# Minibinder substitutions against AP complex subunit sigma

A phenylalanine at the end of a helix marks this site on AP complex subunit sigma, the target. Nearby runs a target strand that pairs with the first strand of a 70-residue minibinder.

Target sequence: MGIRFVLLVNKQGQTRLAQYYEHLSLDERRALEGEIVRKCLARTDQQCSFVEHRNYKVVYRRYASLFFLVGVDNDENELAILEFIHLLVETMDRHFGNVCELDIMFHLEKVHFMLEEMVMNGCIVETSKQNILAPIQLMEKTS

Starting binder: RIRRYFLEAMAAYRAFIAQGLPPDVRLEVSLDERGRRRGAVILSAEGTDDPDVRRRVAELQREIERRYDQ

Modelled complex:
Amino acid sequence: MGIRFVLLVNKQGQTRLAQYYEHLSLDERRALEGEIVRKCLARTDQQCSFVEHRNYKVVYRRYASLFFLVGVDNDENELAILEFIHLLVETMDRHFGNVCELDIMFHLEKVHFMLEEMVMNGCIVETSKQNILAPIQLMEKTS
Amino acid sequence: RIRRYFLEAMAAYRAFIAQGLPPDVRLEVSLDERGRRRGAVILSAEGTDDPDVRRRVAELQREIERRYDQ
């Protein structure tokens, strides 16, 4: 089991996108998010891009005003997760052209669709920007 | 089911924003106890105490929830 959740959080600590790949009750999800978001946003040191939390790790990166937080099993390769975050940002940038927070906020469903192509049951299954975007672009043509 | 729900909810949100009322939005996908996926679209009017804005956001939230529960 690899990825447990993906969170997209603004600099005010508000989670805009949350994708969970394991069952957690509503209370558990809200507690988890509050604790992890607080820890990650308090750490501005770019030299340490992960924190250990309970029985898993949270790998995080900041891109502009947004924080990408990915919870993973302890045996997962952190560098692979950092590359996953980079791929997601590059995919968004390719789709929106010079992506900014407003593009993401106004089109959160597109970001969700990208994640759906990239990750299945917590496993990274697609790493081609073109393949990630093809279903999304087709959807836009037929809408 | 979640793809269509998120598409429709974000279209409604974008129409709402075009009226100059900028509520916060959150999309969430979770798993229930049986392992089935559940999507949620959550709106917040935290940035204002205007009762008309809060009422209109609450109405939009209820409409979005009605569509998902169908």

All structures and binding effects here are computed rather than measured. Each trial modifies the running best, and only improvements are carried forward.

## Trial 1: F16L

Introducing F16L leaves predicted affinity essentially unchanged. In the binder's first helix, neither Phe16 nor leucine makes steady contact with the target, so the ring appears dispensable.

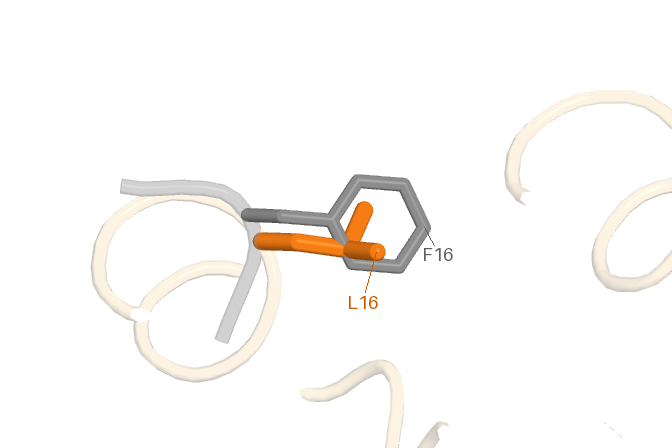
F16L, with no target residue close enough to draw; close-ups show old side chains gray, new ones orange and target residues blue. Each close-up shows one of several predicted models, with close polar atoms joined by dashes; a bond that most other predictions lack is treated as absent in the text.

## Trial 2: P23V

Relative to the running best, P23V makes a better predicted binder and is kept. Neither residue in this binder loop engages the target, but binder Glu46 gains a salt bridge to target Arg16. Removing proline's backbone constraint may help the adjoining strand settle.

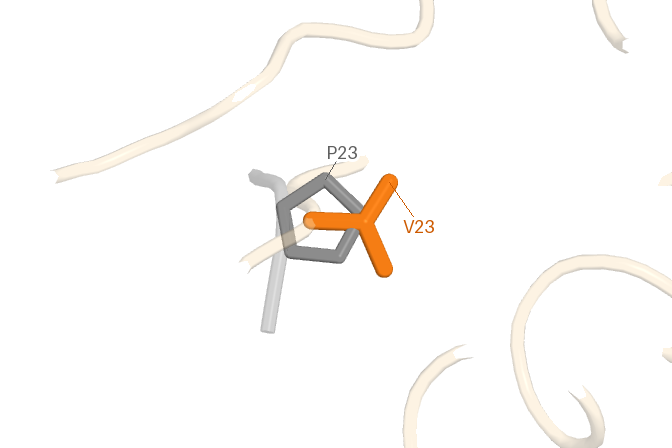
P23V, with no target residue close enough to draw.

## Trial 3: V25W/D32T

V25W/D32T is likely very detrimental to binding. On the binder's first strand, Val25 only grazes the target, whereas tryptophan presses against target Met105, Phe106 and Leu108 and hydrogen-bonds to the Met105 backbone. Binder Thr32 loses aspartate's backbone hydrogen bond to target His23, and target Arg16 loses contacts with binder Asp24 and Glu46. The bulky ring may displace the strand, though this trial cannot separate the substitutions.

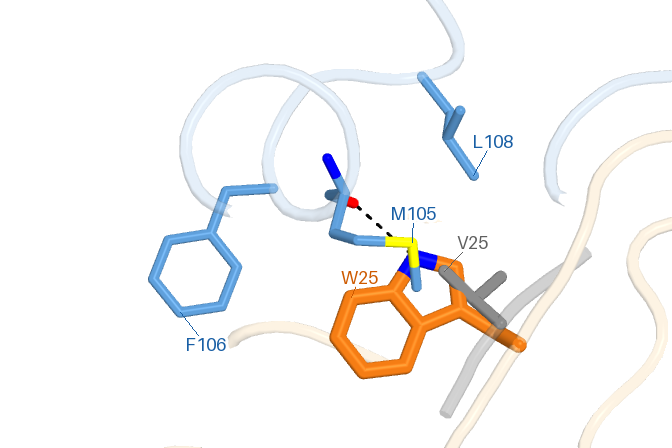
V25W with target Met105, Phe106 and Leu108.

## Trial 4: V29A

The modelled interface after V29A is plausibly as stable as before. Like valine, binder Ala29 pairs with the backbone of target Ala18 and Tyr20 and touches Gln19. Strand pairing uses main-chain atoms, which may explain why a smaller side chain suffices.

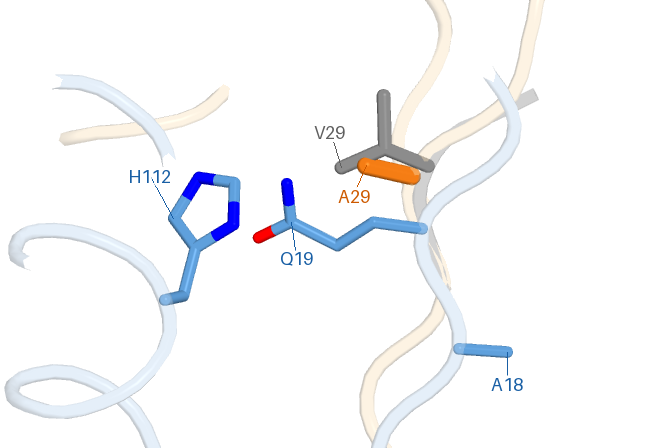
V29A with target Ala18, Gln19 and His112.

## Trial 5: D32H

Introduce D32H and predicted binding hardly shifts. At the end of the binder's first strand, histidine loses the backbone hydrogen bond to target His23. Binder Glu33 picks one up, possibly compensating.

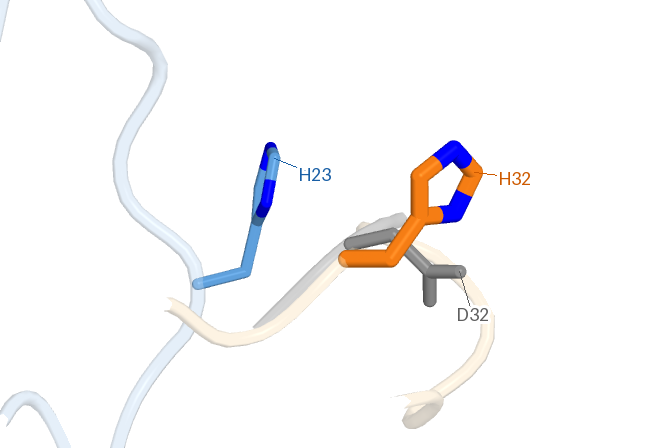
D32H with target His23.

## Trial 6: A40L

Introducing A40L increases predicted affinity, and it joins the running best. Neither residue on the binder's second strand steadily touches the target, and binder Glu46 loses its bridge to target Arg16, so contacts do not explain the gain. Leucine may fill out the binder's own core.

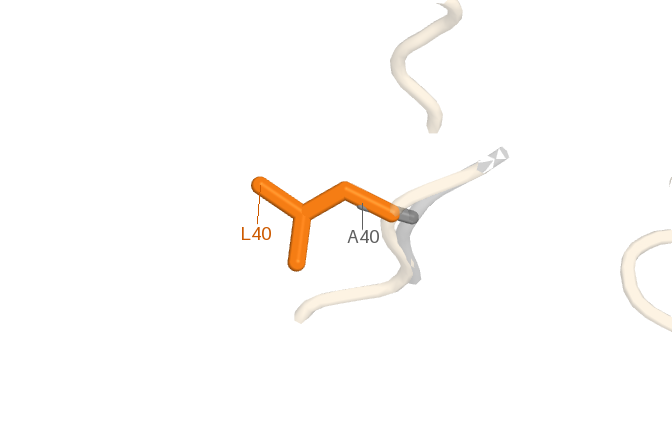
A40L, with no target residue close enough to draw.

## Trial 7: E28D

Relative to the running best, E28D makes a poorer predicted binder. Binder Glu28, on the pairing strand, lies against target Ala18 and Tyr20 and forms a salt bridge with Arg29. Aspartate merely brushes Ala18. It has the same charge but is one methylene shorter, suggesting that reach matters.

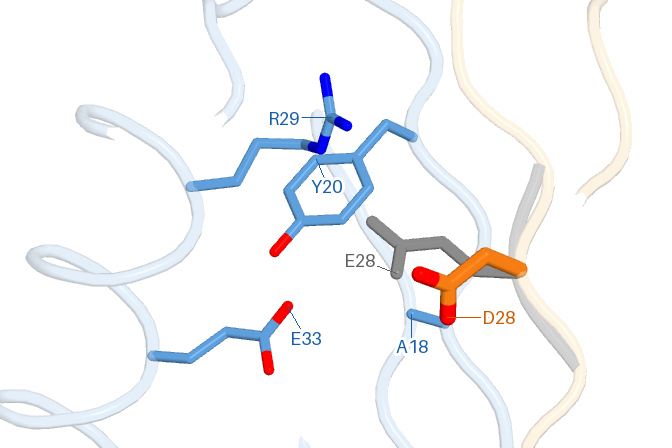
E28D with target Ala18, Tyr20, Arg29 and Glu33.

## Trial 8: R14W

R14W is predicted to be detrimental to binding. From the binder's first helix, Arg14 rests on target Phe106, hydrogen-bonds to its backbone and forms a salt bridge with Glu109. Tryptophan retains the Phe106 contacts and adds target His107, but forfeits the bridge, while binder Ile17 loses Phe106. The added aromatic surface apparently cannot repay those losses.

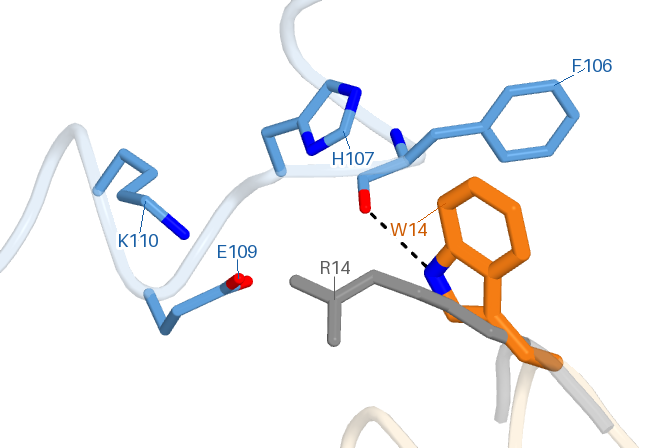
R14W with target Phe106, His107, Glu109 and Lys110.

## Trial 9: R14M/D32L

The modelled interface after R14M/D32L is plausibly far less stable. The binder cannot be placed reliably, so its new contacts are unknown. Methionine cannot reproduce binder Arg14's bridge to target Glu109, and leucine replaces the polar Asp32 beside target His23. Either or both could be responsible.

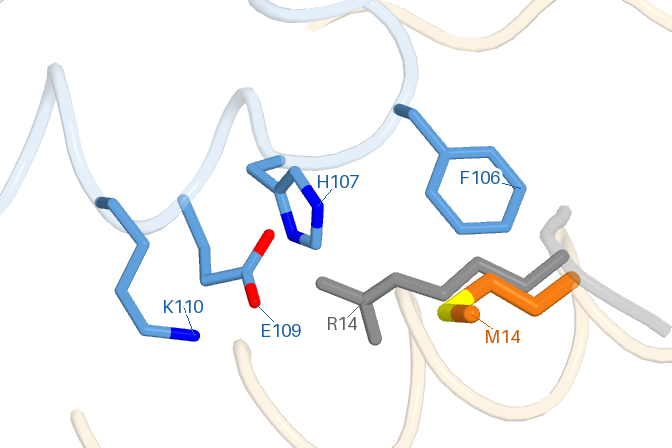
R14M laid onto the earlier design's pose, with target Phe106, His107, Glu109 and Lys110.

## Trial 10: D24Q

Introduce D24Q and computed binding stays about level. At the start of the binder's pairing strand, glutamine trades aspartate's salt bridge with target Arg16 for a hydrogen bond while still lying against it. A neutral polar partner seems sufficient.

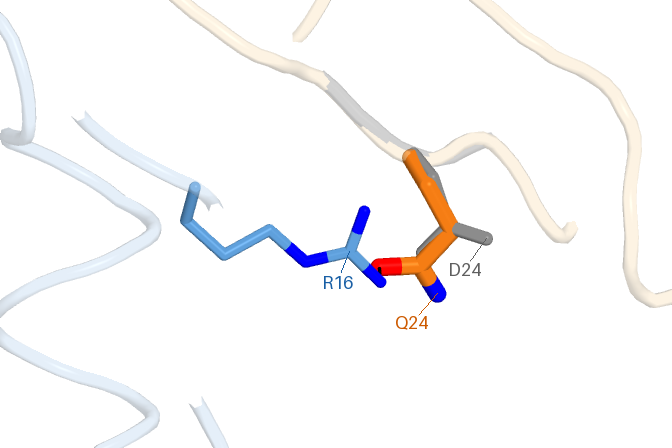
D24Q with target Arg16.

## Trial 11: R37P

Introducing R37P leaves expected affinity about the same. Proline on the binder's second strand gives up arginine's salt bridge to target Glu116. Binder Arg3 takes over that pairing, which may offset the loss.

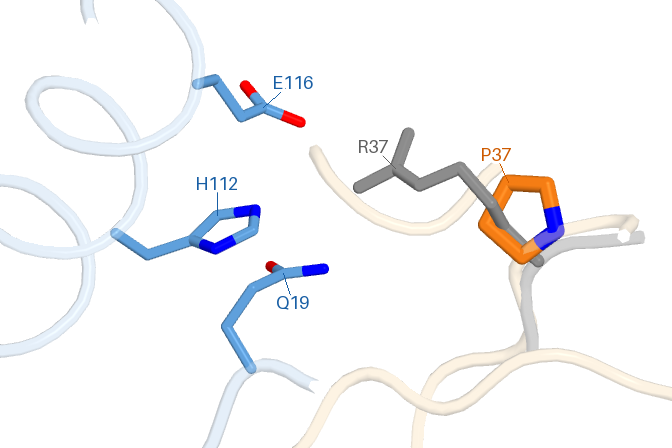
R37P with target Gln19, His112 and Glu116.

## Trial 12: I2N

Relative to the running best, I2N makes a poorer predicted binder. Ile2, early in the binder's first helix, only skims target His112, and asparagine has no steady contact. The binder's strand contacts also shift: Val25 gains some, while Asp24 and Leu27 lose packing against target Arg16 and Glu109, respectively. The cause is unclear, though asparagine may destabilize the helix.

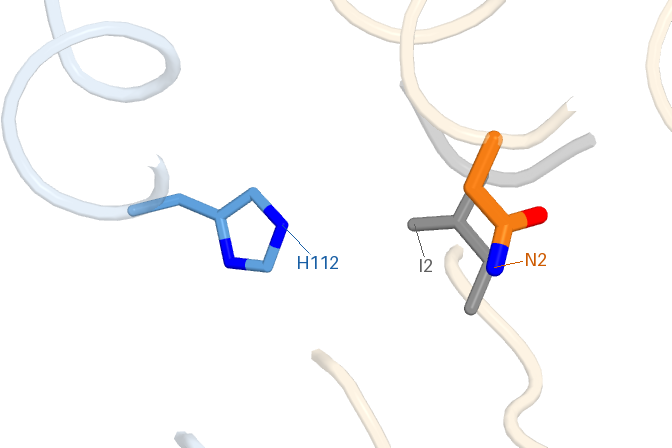
I2N with target His112.

## Trial 13: F16L/L31R

F16L/L31R is predicted to benefit binding, and both substitutions are kept. Binder position 16 still has no steady target contact. On the pairing strand, binder Leu31 lies along target Tyr21, Glu22 and His23. Arginine drops the His23 packing, keeps the backbone hydrogen bond to it, and adds hydrogen bonds to target Asn121 and the Tyr20 backbone. Since F16L alone is neutral in an earlier background, arginine's long, polar-tipped side chain probably supplies the gain.

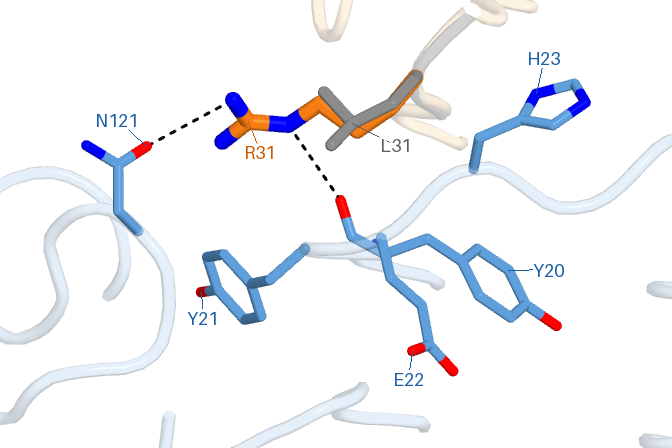
L31R with target Tyr20, Tyr21, Glu22, His23 and Asn121.

## Trial 14: V23P

The modelled interface after V23P is plausibly less stable. The binder loop position remains out of contact, but binder Met10 loses target His107, and binder Arg14 sits near the like charge of target Lys110. This reversal agrees with trial 2: proline seems to hinder the fit indirectly.

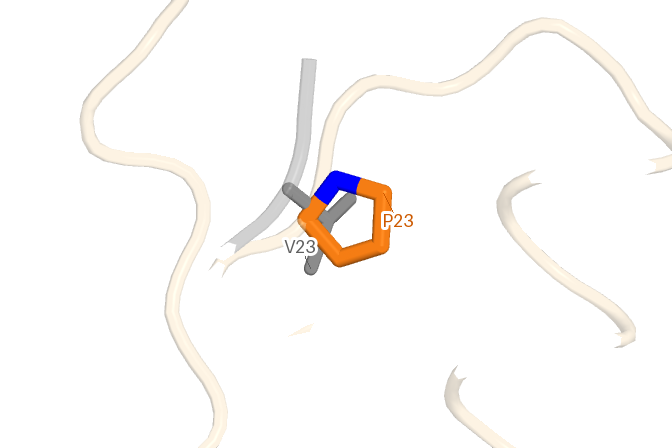
V23P, with no target residue close enough to draw.

## Trial 15: E28Q/D32L

Introduce E28Q/D32L and what you get is a steep decline in predicted binding, with no dependable bound arrangement. Glutamine lacks the charge that pairs binder Glu28 with target Arg29 and Arg30. However, D32L also features in trial 9's large decline and is never tested alone, so neither substitution can be singled out.

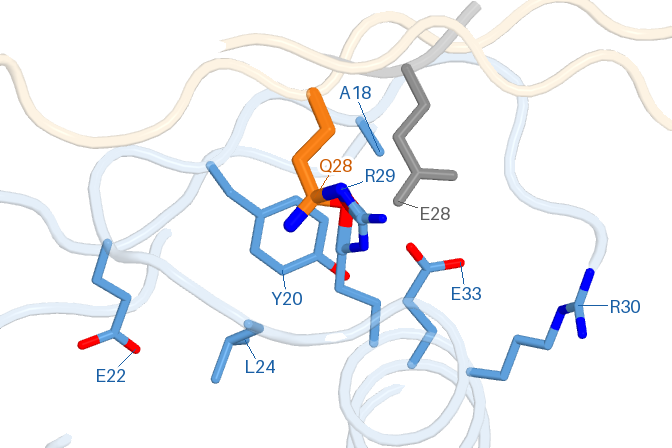
E28Q with target residues including Ala18, Tyr20, Arg29 and Arg30.

## Trial 16: D32T

Introducing D32T leaves predicted affinity roughly unchanged. Binder Asp32 only grazes target His23 in the running best, and threonine does likewise. This points to V25W as the likelier cause of trial 3's decline, although the backgrounds differ.

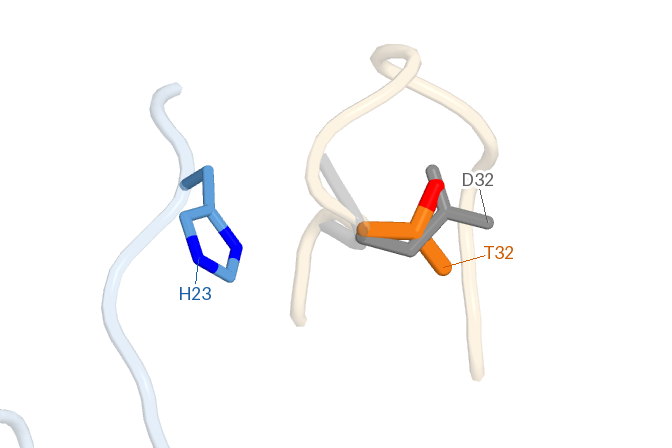
D32T with target His23.

## Trial 17: D32A

Relative to the running best, D32A makes an equivalent predicted binder. Alanine keeps the same light touch on target His23, while contacts elsewhere are both gained and lost. Binder position 32 apparently needs no charge.

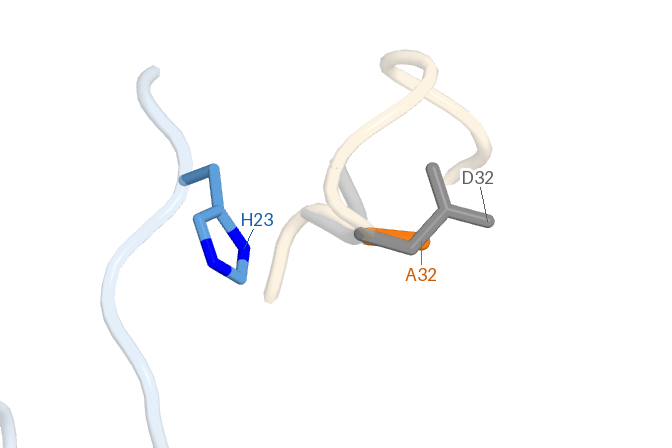
D32A with target His23.

## The overall best design

The best design is that of trial 13, carrying F16L/P23V/L31R/A40L. It is predicted to bind far better than the start, with a confidently modelled interface.

Final binder: RIRRYFLEAMAAYRALIAQGLPVDVRLEVSRDERGRRRGLVILSAEGTDDPDVRRRVAELQREIERRYDQ

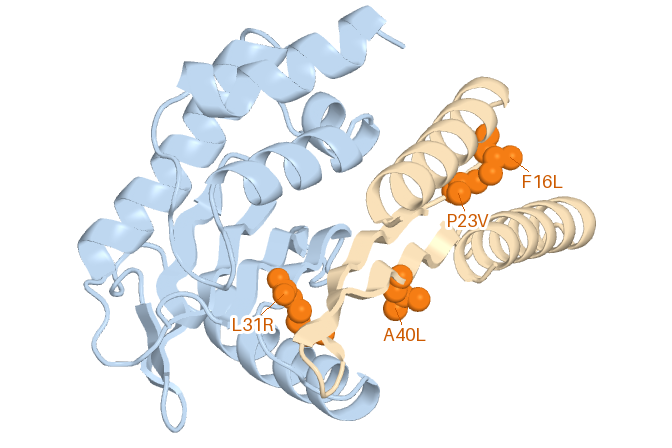
The final complex, with the target pale blue, the binder pale orange and side chains that differ from the start as orange spheres.

## What this target wants from a binder

The predictions favor a strand whose positions 27 and 29 pair with the backbone of target Arg16, Ala18 and Tyr20. Along it, they favor a full-length glutamate at 28 for target Arg29 and Arg30, and arginine at 31 to reach target Asn121 and the Tyr20 backbone. Binder position 24 accepts aspartate or glutamine, and 29 valine or alanine.

On the binder's helix, they favor Arg14, which engages both target Phe106 and Glu109. Binder Phe6, Leu7, Met10, Tyr13 and Ile17 supply largely hydrophobic packing between target Phe106 and Phe113, though none is varied here. Away from the interface, binder Val23 is preferred over proline and Leu40 over alanine.

The predictions argue against shortening binder Glu28, replacing Arg14 with tryptophan, placing asparagine at 2 and, probably, tryptophan at 25. Binder position 32 tolerates histidine, threonine and alanine, but leucine there remains suspect.